# Designing a nanobody against a YunG family protein

The target is a YunG family protein from Paenibacillus, and the sequence used here may be just one domain of it.

Target sequence: MNTRSFTGTLYDHITAVLLESWSLQTSSKWKADNPALGQCGVTALVVQDHLGGDILKTMTERGWHYYNRINNDVYDFTATQFAGDIEYLHVLSSRADAFSDTNQEQYEALSCKMAELLNGQK

The binder is a nanobody of 115 residues, numbered sequentially along the chain rather than by an antibody scheme.

Starting nanobody: QVQLVESGGGLVQAGGSLRLSCAASGFTVSDKLMAWYRQAPGKEREWVAAIERGSGSTKYADSVKGRFTISRDNAKNTVYLQMNSLKPEDTAVYYCYVGSRSGYWGQGTQVTVSA

Here is the predicted structure of the unmutated complex.
Amino acid sequence: MNTRSFTGTLYDHITAVLLESWSLQTSSKWKADNPALGQCGVTALVVQDHLGGDILKTMTERGWHYYNRINNDVYDFTATQFAGDIEYLHVLSSRADAFSDTNQEQYEALSCKMAELLNGQK
Amino acid sequence: QVQLVESGGGLVQAGGSLRLSCAASGFTVSDKLMAWYRQAPGKEREWVAAIERGSGSTKYADSVKGRFTISRDNAKNTVYLQMNSLKPEDTAVYYCYVGSRSGYWGQGTQVTVSA
């Protein structure tokens, strides 16, 4: 597994919230033993909503994989969906591009759950 | 030690063709995600094409689809960019890139397309 670009309290906090938020409502591929599966586009969008920054993409054998760059640091919150290491191009993407990997219902489901957990954990 | 050396750039008339080469050393090109980027004067570097490790599956930026082809020759440890139907807006320095957490760039090769 490749080392994440950012390791620390923010990464751990957001990862924990995402693990509680991912479900079959946010990806039809969700599994209890691989909750990040199929979540990369929707996660990149919702993370950008909360933390800003850019959406980046790279090529994998399953197609485009989306992730985040925040304050010049790269974060791949859904890297655990892959069995092995992946490699990163850091191609600049967009919300429209990332949205092609998800749909409105999935985006709203994750967005709502993330807001609930982040705001309710005061 | 990873090295990427691009060659094959030059001046060409619009509608013409060029083939860029990226000779790699320090790793095997078929084991890595390889890509071409370009940077035109006054613009940010942009992705052009990529070839996946193993399978050799390819993807292209919309601006070059149908005109450019990325390929590799594993015996020569070299990645190519065949550029056909060149336009003045293709004028840029072209960079070879190997995917990794930090990534590695070649020195670049200039392509100039005249009207």

The site on the target has two parts. One holds Thr58, Met59 and Trp64 in strands, with Thr60 and Glu61 in a loop. The other is a loop running through Asp85, Ile86, Glu87, Tyr88, Leu89, His90 and Val91. Every structure here is modelled, and every effect on binding is a computational judgment of that model's interface, not a measurement.

At the start, the nanobody's Lys32 and Arg53 form salt bridges with target Glu87, while its Leu33, Trp47, Lys59 and Tyr97 cover hydrophobic parts of the site. Each variant is made from, and compared with, the best design so far, called the template.

1. The first variant changes lysine 32 to tyrosine and leucine 33 to serine in CDR1, and arginine 101 to lysine in CDR3. Predicted affinity falls sharply, and the model finds no reliable binding mode. The template's Lys32 pairs with target Glu87, and its Leu33 rests against target Met59, Glu87 and Leu89. Losing that charge or that packing could matter, but the three mutations cannot be judged separately.

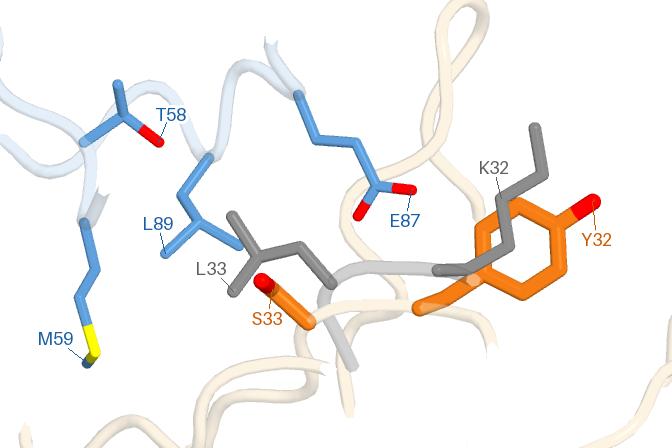
Leucine 33 to serine and lysine 32 to tyrosine near Thr58, Met59, Glu87 and Leu89, with old side chains in gray, new ones in orange and target residues in blue. Each close-up shows one of several predicted models, with close polar atoms joined by dashes; the text goes by what most predictions agree on, which may be fewer bonds.

2. Changing tyrosine 97 to threonine in CDR3 leaves computed binding about level. The tyrosine lies against target Leu89 and hydrogen bonds to the backbone of Tyr88, whereas threonine only grazes Leu89. The nanobody's Ala35 now meets Leu89, and its Ser100 forms a backbone hydrogen bond with Tyr88, which may make up the difference. The template stays.

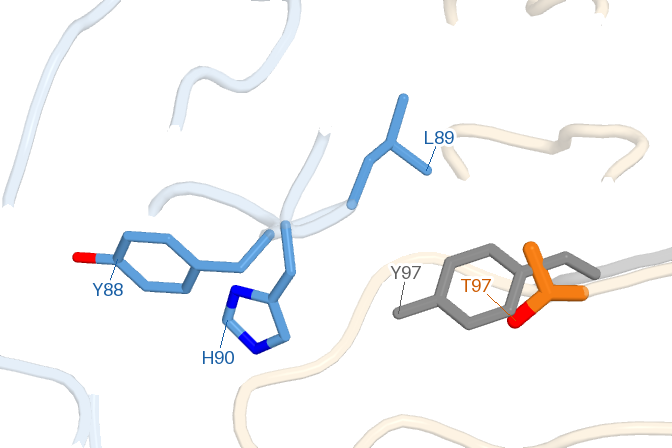
Tyrosine 97 to threonine beside target Tyr88, Leu89 and His90.

3. Mutating leucine 33 to glycine is predicted to destabilize the complex severely, leaving no dependable pose. Leu33 bridges both parts of the site, touching target Met59 on one side and Glu87 and Leu89 on the other. Glycine offers no side chain for that space, and it may also loosen the backbone that hydrogen bonds to Glu87.

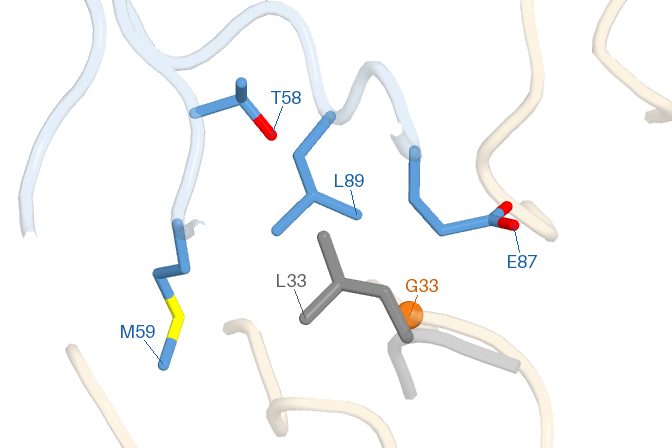
Leucine 33 to glycine among target Thr58, Met59, Glu87 and Leu89.

4. With alanine 50 to asparagine in CDR2, the predicted effect is strongly negative, and the nanobody has no convincing placement. Ala50 sits at the edge of contact with target Met59 and Leu89. A larger, polar amide probably fits poorly next to those hydrophobic side chains.

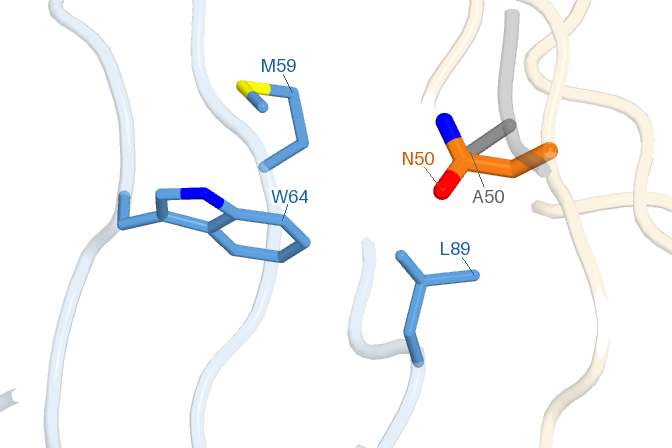
Alanine 50 to asparagine near target Met59, Trp64 and Leu89.

5. The variant with leucine 33 to lysine underperforms badly in silico, and its pose is uncertain. A positive charge might seem a good match for target Glu87, but this position also faces Met59 and Leu89. A long, charged side chain is likely hard to bury between them.

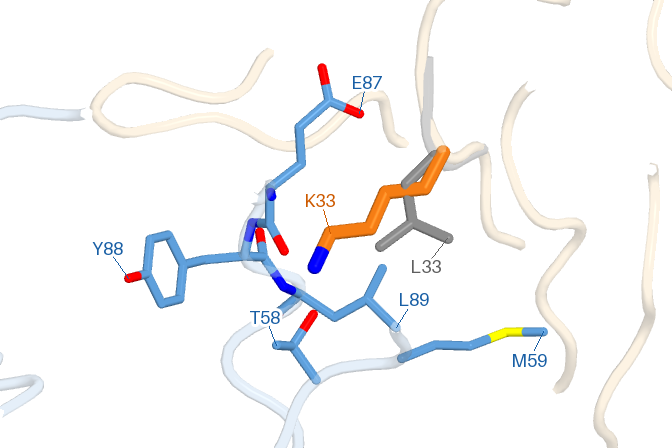
Leucine 33 to lysine, laid onto the template's pose near target Met59, Glu87 and Leu89.

6. Swapping threonine 58 to leucine in CDR2 makes no real difference to predicted affinity. Both side chains only brush target Met59, so the added hydrophobic surface appears to find nothing to cover. The mutation is not kept.

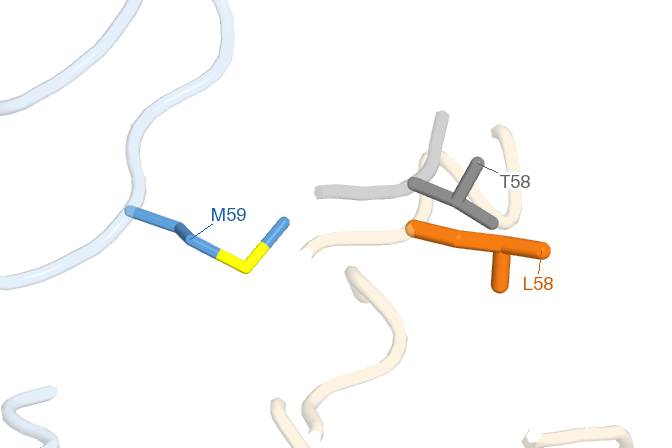
Threonine 58 to leucine beside target Met59.

7. Taking threonine 58 to tyrosine is neutral in silico. The ring makes the same marginal contact with target Met59. Elsewhere, the nanobody's Arg53 loses its hydrogen bond to the backbone of target Asp85, at no evident cost. Thr58 remains in the template.

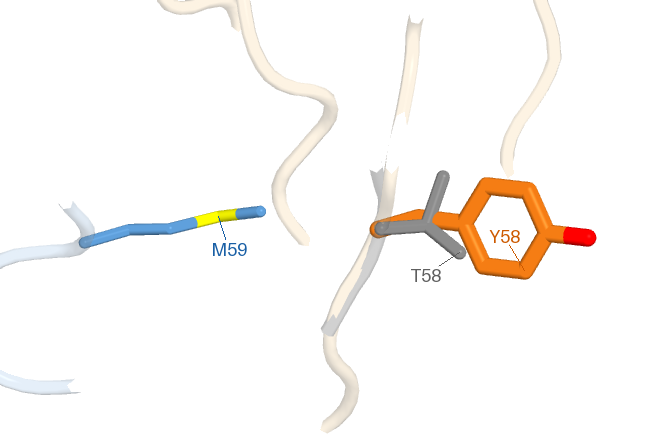
Threonine 58 to tyrosine beside target Met59.

8. When the mutation is leucine 33 to asparagine, predicted affinity rises. Asparagine still lies against target Glu87 and Leu89, and its amide hydrogen bonds to the backbones of Met59 and Glu87. Similar in size to leucine, it seems to fill the space while satisfying backbone groups that a hydrocarbon cannot. The nanobody's Tyr37 also gains a hydrogen bond to the backbone of target His90, while Tyr97 loses its bond to Tyr88. This variant becomes the template.

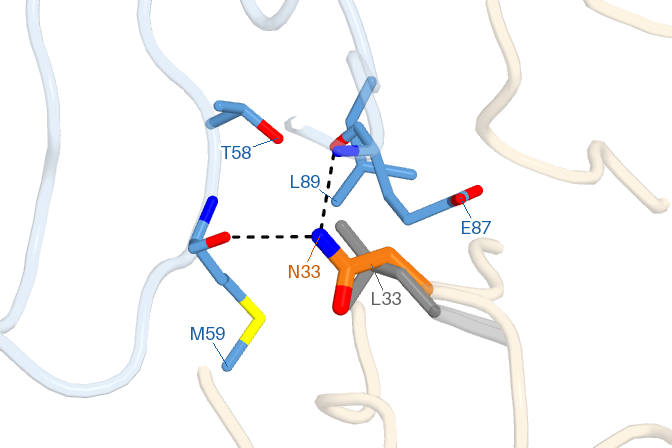
Leucine 33 to asparagine among target Thr58, Met59, Glu87 and Leu89.

9. Changing glycine 99 to leucine in CDR3 sends computed binding far down, with no trustworthy pose. Gly99 lies just off target Glu87, Tyr88 and Leu89. There may be no room for a side chain so close to that loop, or CDR3 may need a backbone shape that glycine adopts most easily.

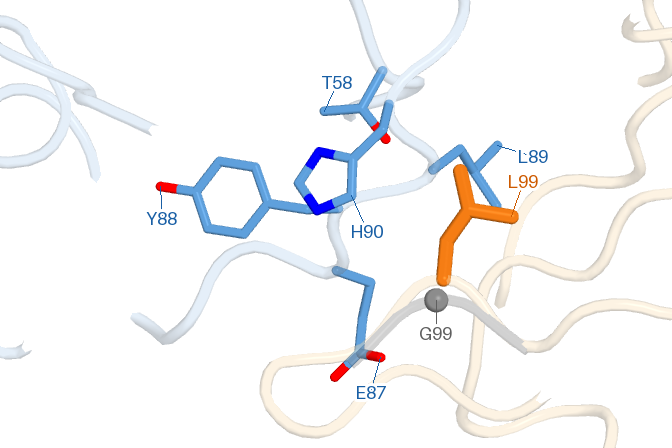
Glycine 99 to leucine, laid onto the template's pose near target Glu87, Tyr88 and Leu89.

10. This variant combines aspartate 31 to threonine in CDR1 with glutamate 52 to leucine and arginine 53 to lysine in CDR2. It outperforms the template in silico. Glu52 touches target Met59 and hydrogen bonds to the backbone of Glu61, whereas Leu52 lies along Met59, Thr60 and Glu61. Lys53 keeps the arginine's links to target Asp85 and Glu87, and position 31 still only skims Glu87. Broader packing and less negative charge near an acidic site could both help, though no single mutation can be credited. All three carry forward.

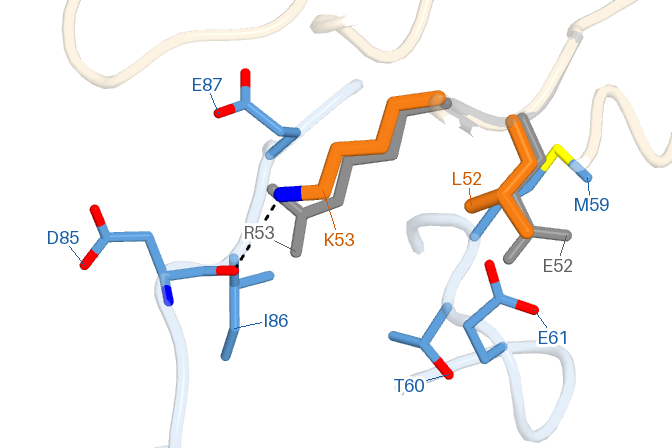
Glutamate 52 to leucine and arginine 53 to lysine near target Met59, Thr60, Glu61, Asp85 and Glu87.

11. For asparagine 33 to methionine, the predicted effect is negative. Methionine stays against target Glu87 and Leu89 and bonds to Glu87 through its own backbone, but it cannot make the amide's hydrogen bonds. The nanobody also loses the salt bridge from Lys32 to Glu87 and the bond from Tyr37 to His90. Extra packing on Leu89 and a restored bond from Tyr97 to target Tyr88 apparently do not compensate, so Asn33 stays.

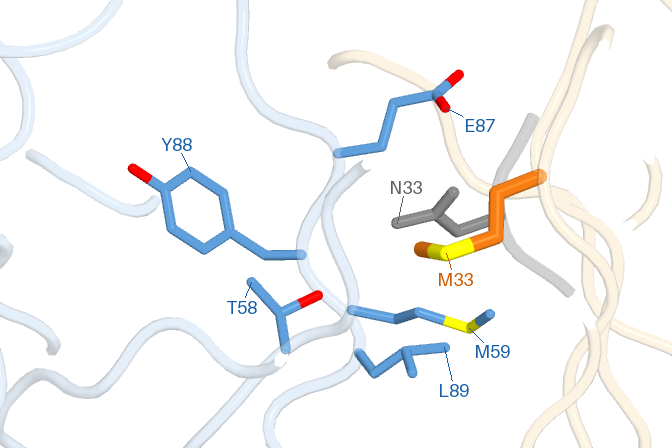
Asparagine 33 to methionine among target Met59, Glu87, Tyr88 and Leu89.

12. Trimming serine 57 to alanine in CDR2 has no appreciable predicted effect. Either residue makes only glancing contact with target Met59, which suggests that the hydroxyl contributes little. The template is unchanged.

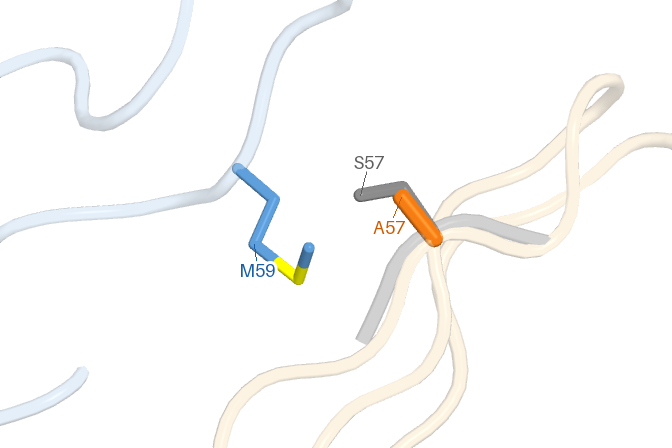
Serine 57 to alanine beside target Met59.

13. With threonine 58 to aspartate, computed binding holds steady. The residue remains at the fringe of target Met59. This nanobody position has now accepted aliphatic, aromatic and acidic side chains, as expected of one that lies mostly outside the interface. Threonine is retained.

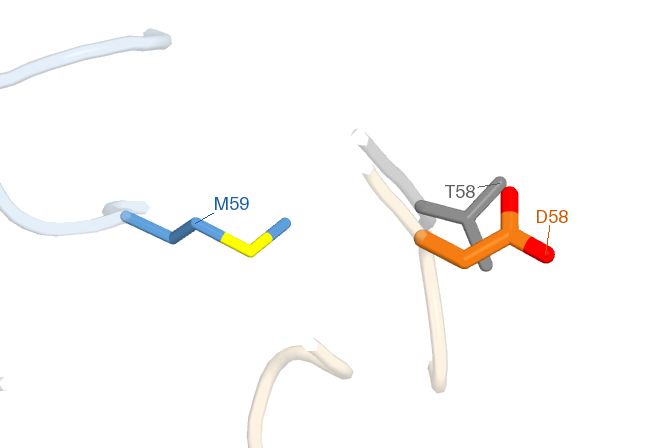
Threonine 58 to aspartate beside target Met59.

14. Mutating serine 102 to proline in CDR3 is predicted to stabilize the complex. Neither residue has a consistent contact with the target, so the effect is probably indirect. Nearby, the nanobody's Gly99 gains a backbone-to-backbone hydrogen bond with target Tyr88, while Lys53 loses its salt bridge to Glu87. Proline restricts the backbone and may hold CDR3 in a shape that suits the target loop. This is the new template.

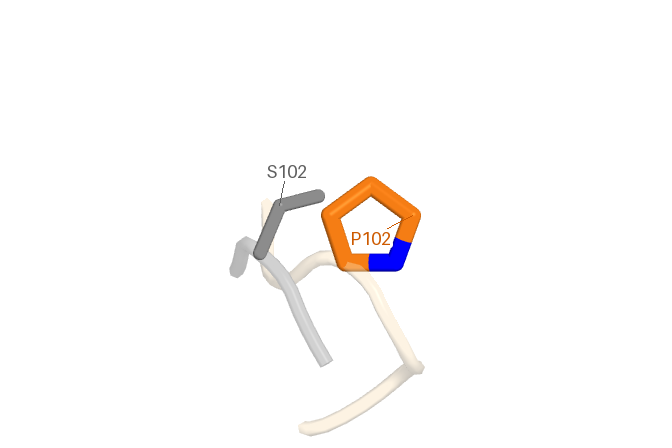
Serine 102 to proline, with no target residue close enough to be drawn.

15. Predicted affinity falls steeply with tyrosine 97 to leucine. Leucine rests on target Leu89 just as tyrosine does, and the only contact lost is between the nanobody's Ala50 and target Met59. The contacts do not explain so large a drop, particularly as threonine was tolerated here in an earlier template. Tyr97 stays.

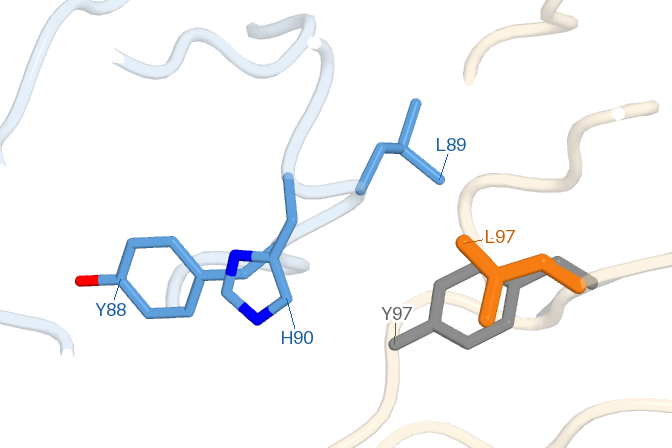
Tyrosine 97 to leucine beside target Tyr88, Leu89 and His90.

16. The variant with asparagine 33 to serine performs about as well as the template in silico. Serine keeps the main-chain bond to target Glu87 and the contact with Leu89, but lacks the amide's hydrogen bonds, and the nanobody's Ala35 loses touch with Leu89. Meanwhile, its Arg101 forms a salt bridge with target Asp85, perhaps offsetting those losses. A small polar residue therefore seems workable here, a caution against blaming serine alone for variant 1. Asn33 is kept.

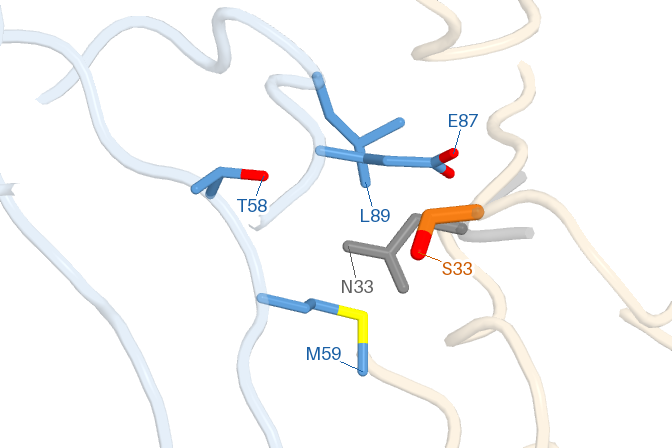
Asparagine 33 to serine among target Thr58, Met59, Glu87 and Leu89.

17. Next come lysine 32 to leucine, isoleucine 51 to threonine and arginine 101 to histidine, one in each CDR. Computed binding goes down. Leu32 touches target Glu87 but cannot form a salt bridge, although Lys53 regains one. His101 stays against target Tyr88 and adds a hydrogen bond to the backbone of Ile86, while position 51 remains peripheral. The backbone bonds from Asn33 to Glu87 and from Gly99 to Tyr88 both disappear. These losses may explain the result, but the responsible mutation is unknown, and none is adopted.

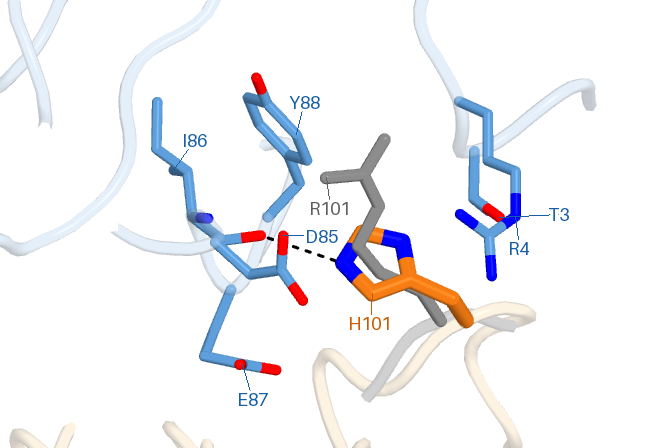
Arginine 101 to histidine near target Asp85, Ile86, Glu87 and Tyr88.

18. Changing glycine 99 to aspartate has a large negative predicted effect, and the model cannot place the nanobody with confidence. The template's Gly99 bonds backbone to backbone with target Tyr88. Charge repulsion from target Glu87 could contribute, but uncharged leucine also fared poorly here, so crowding or backbone strain is the simpler inference.

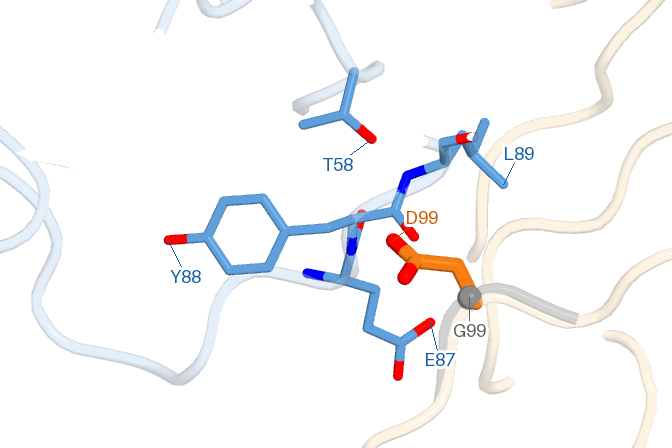
Glycine 99 to aspartate, laid onto the template's pose near target Glu87, Tyr88 and Leu89.

19. Together, asparagine 33 to tryptophan, serine 57 to tyrosine and lysine 59 to glutamate are predicted to destabilize the complex greatly, and no clear pose emerges. Tryptophan puts a bulky ring where Asn33 bonds to the target backbone. Glutamate reverses the charge of a lysine that lies on target Met59 and Trp64, and tyrosine enlarges a residue at the rim. Any of them could contribute, and the template stands.

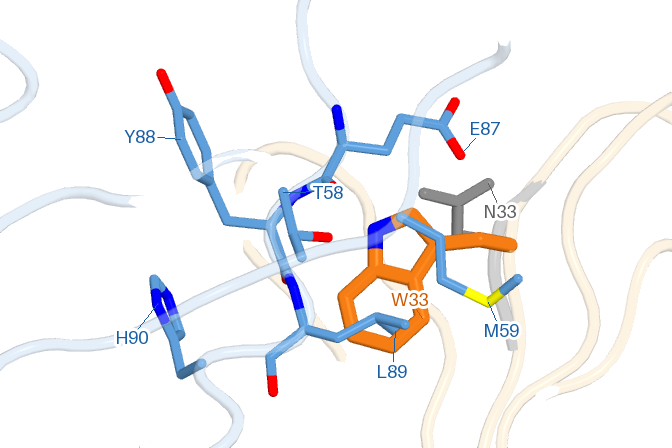
Asparagine 33 to tryptophan, laid onto the template's pose near target Met59, Glu87, Tyr88 and Leu89.

The best design overall is variant 14, which carries Thr31, Asn33, Leu52, Lys53 and Pro102. It far outperforms the starting nanobody in silico, and its interface is modelled with confidence.

Final nanobody: QVQLVESGGGLVQAGGSLRLSCAASGFTVSTKNMAWYRQAPGKEREWVAAILKGSGSTKYADSVKGRFTISRDNAKNTVYLQMNSLKPEDTAVYYCYVGSRPGYWGQGTQVTVSA

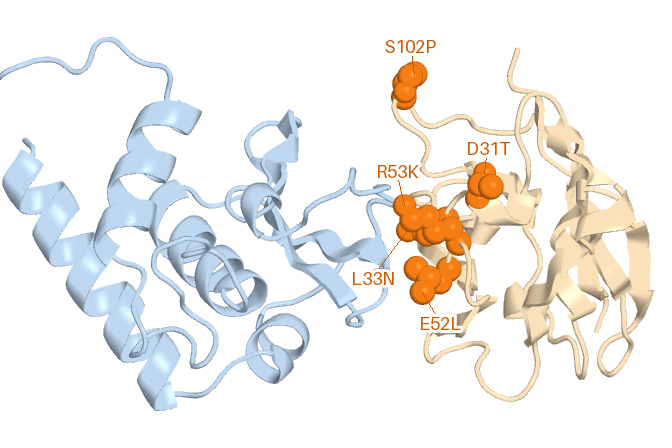
The whole final complex, with the target in pale blue, the nanobody in pale orange and side chains that differ from the start as orange spheres.

The predictions favor a binder that hydrogen bonds to the target's backbone from Glu87 to His90 while covering Met59 and Leu89. Nanobody position 33 sits between the two parts of the site and does best with a compact polar residue, either asparagine or, in the later template, serine. Gly99 bonds to target Tyr88, possibly helped by Pro102, and framework Tyr37 bonds to Leu89 and His90.

Around those bonds, the favored design packs Ala35 and Tyr97 on target Leu89, Ala50 on Met59, and Trp47 on Trp64 and Val91. Its Leu52 lies along target Met59 to Glu61, its Lys59 on Met59 and Trp64, and its Arg101 on Tyr88. Lys32 and Lys53 put positive charge beside target Glu87, although these two positions were only changed alongside others.

The predictions argue against glycine, lysine or methionine at position 33, asparagine at 50, leucine at 97, and replacing Gly99 with a larger residue. Position 58 tolerates varied chemistry and position 57 accepts alanine, but neither offers a computed gain.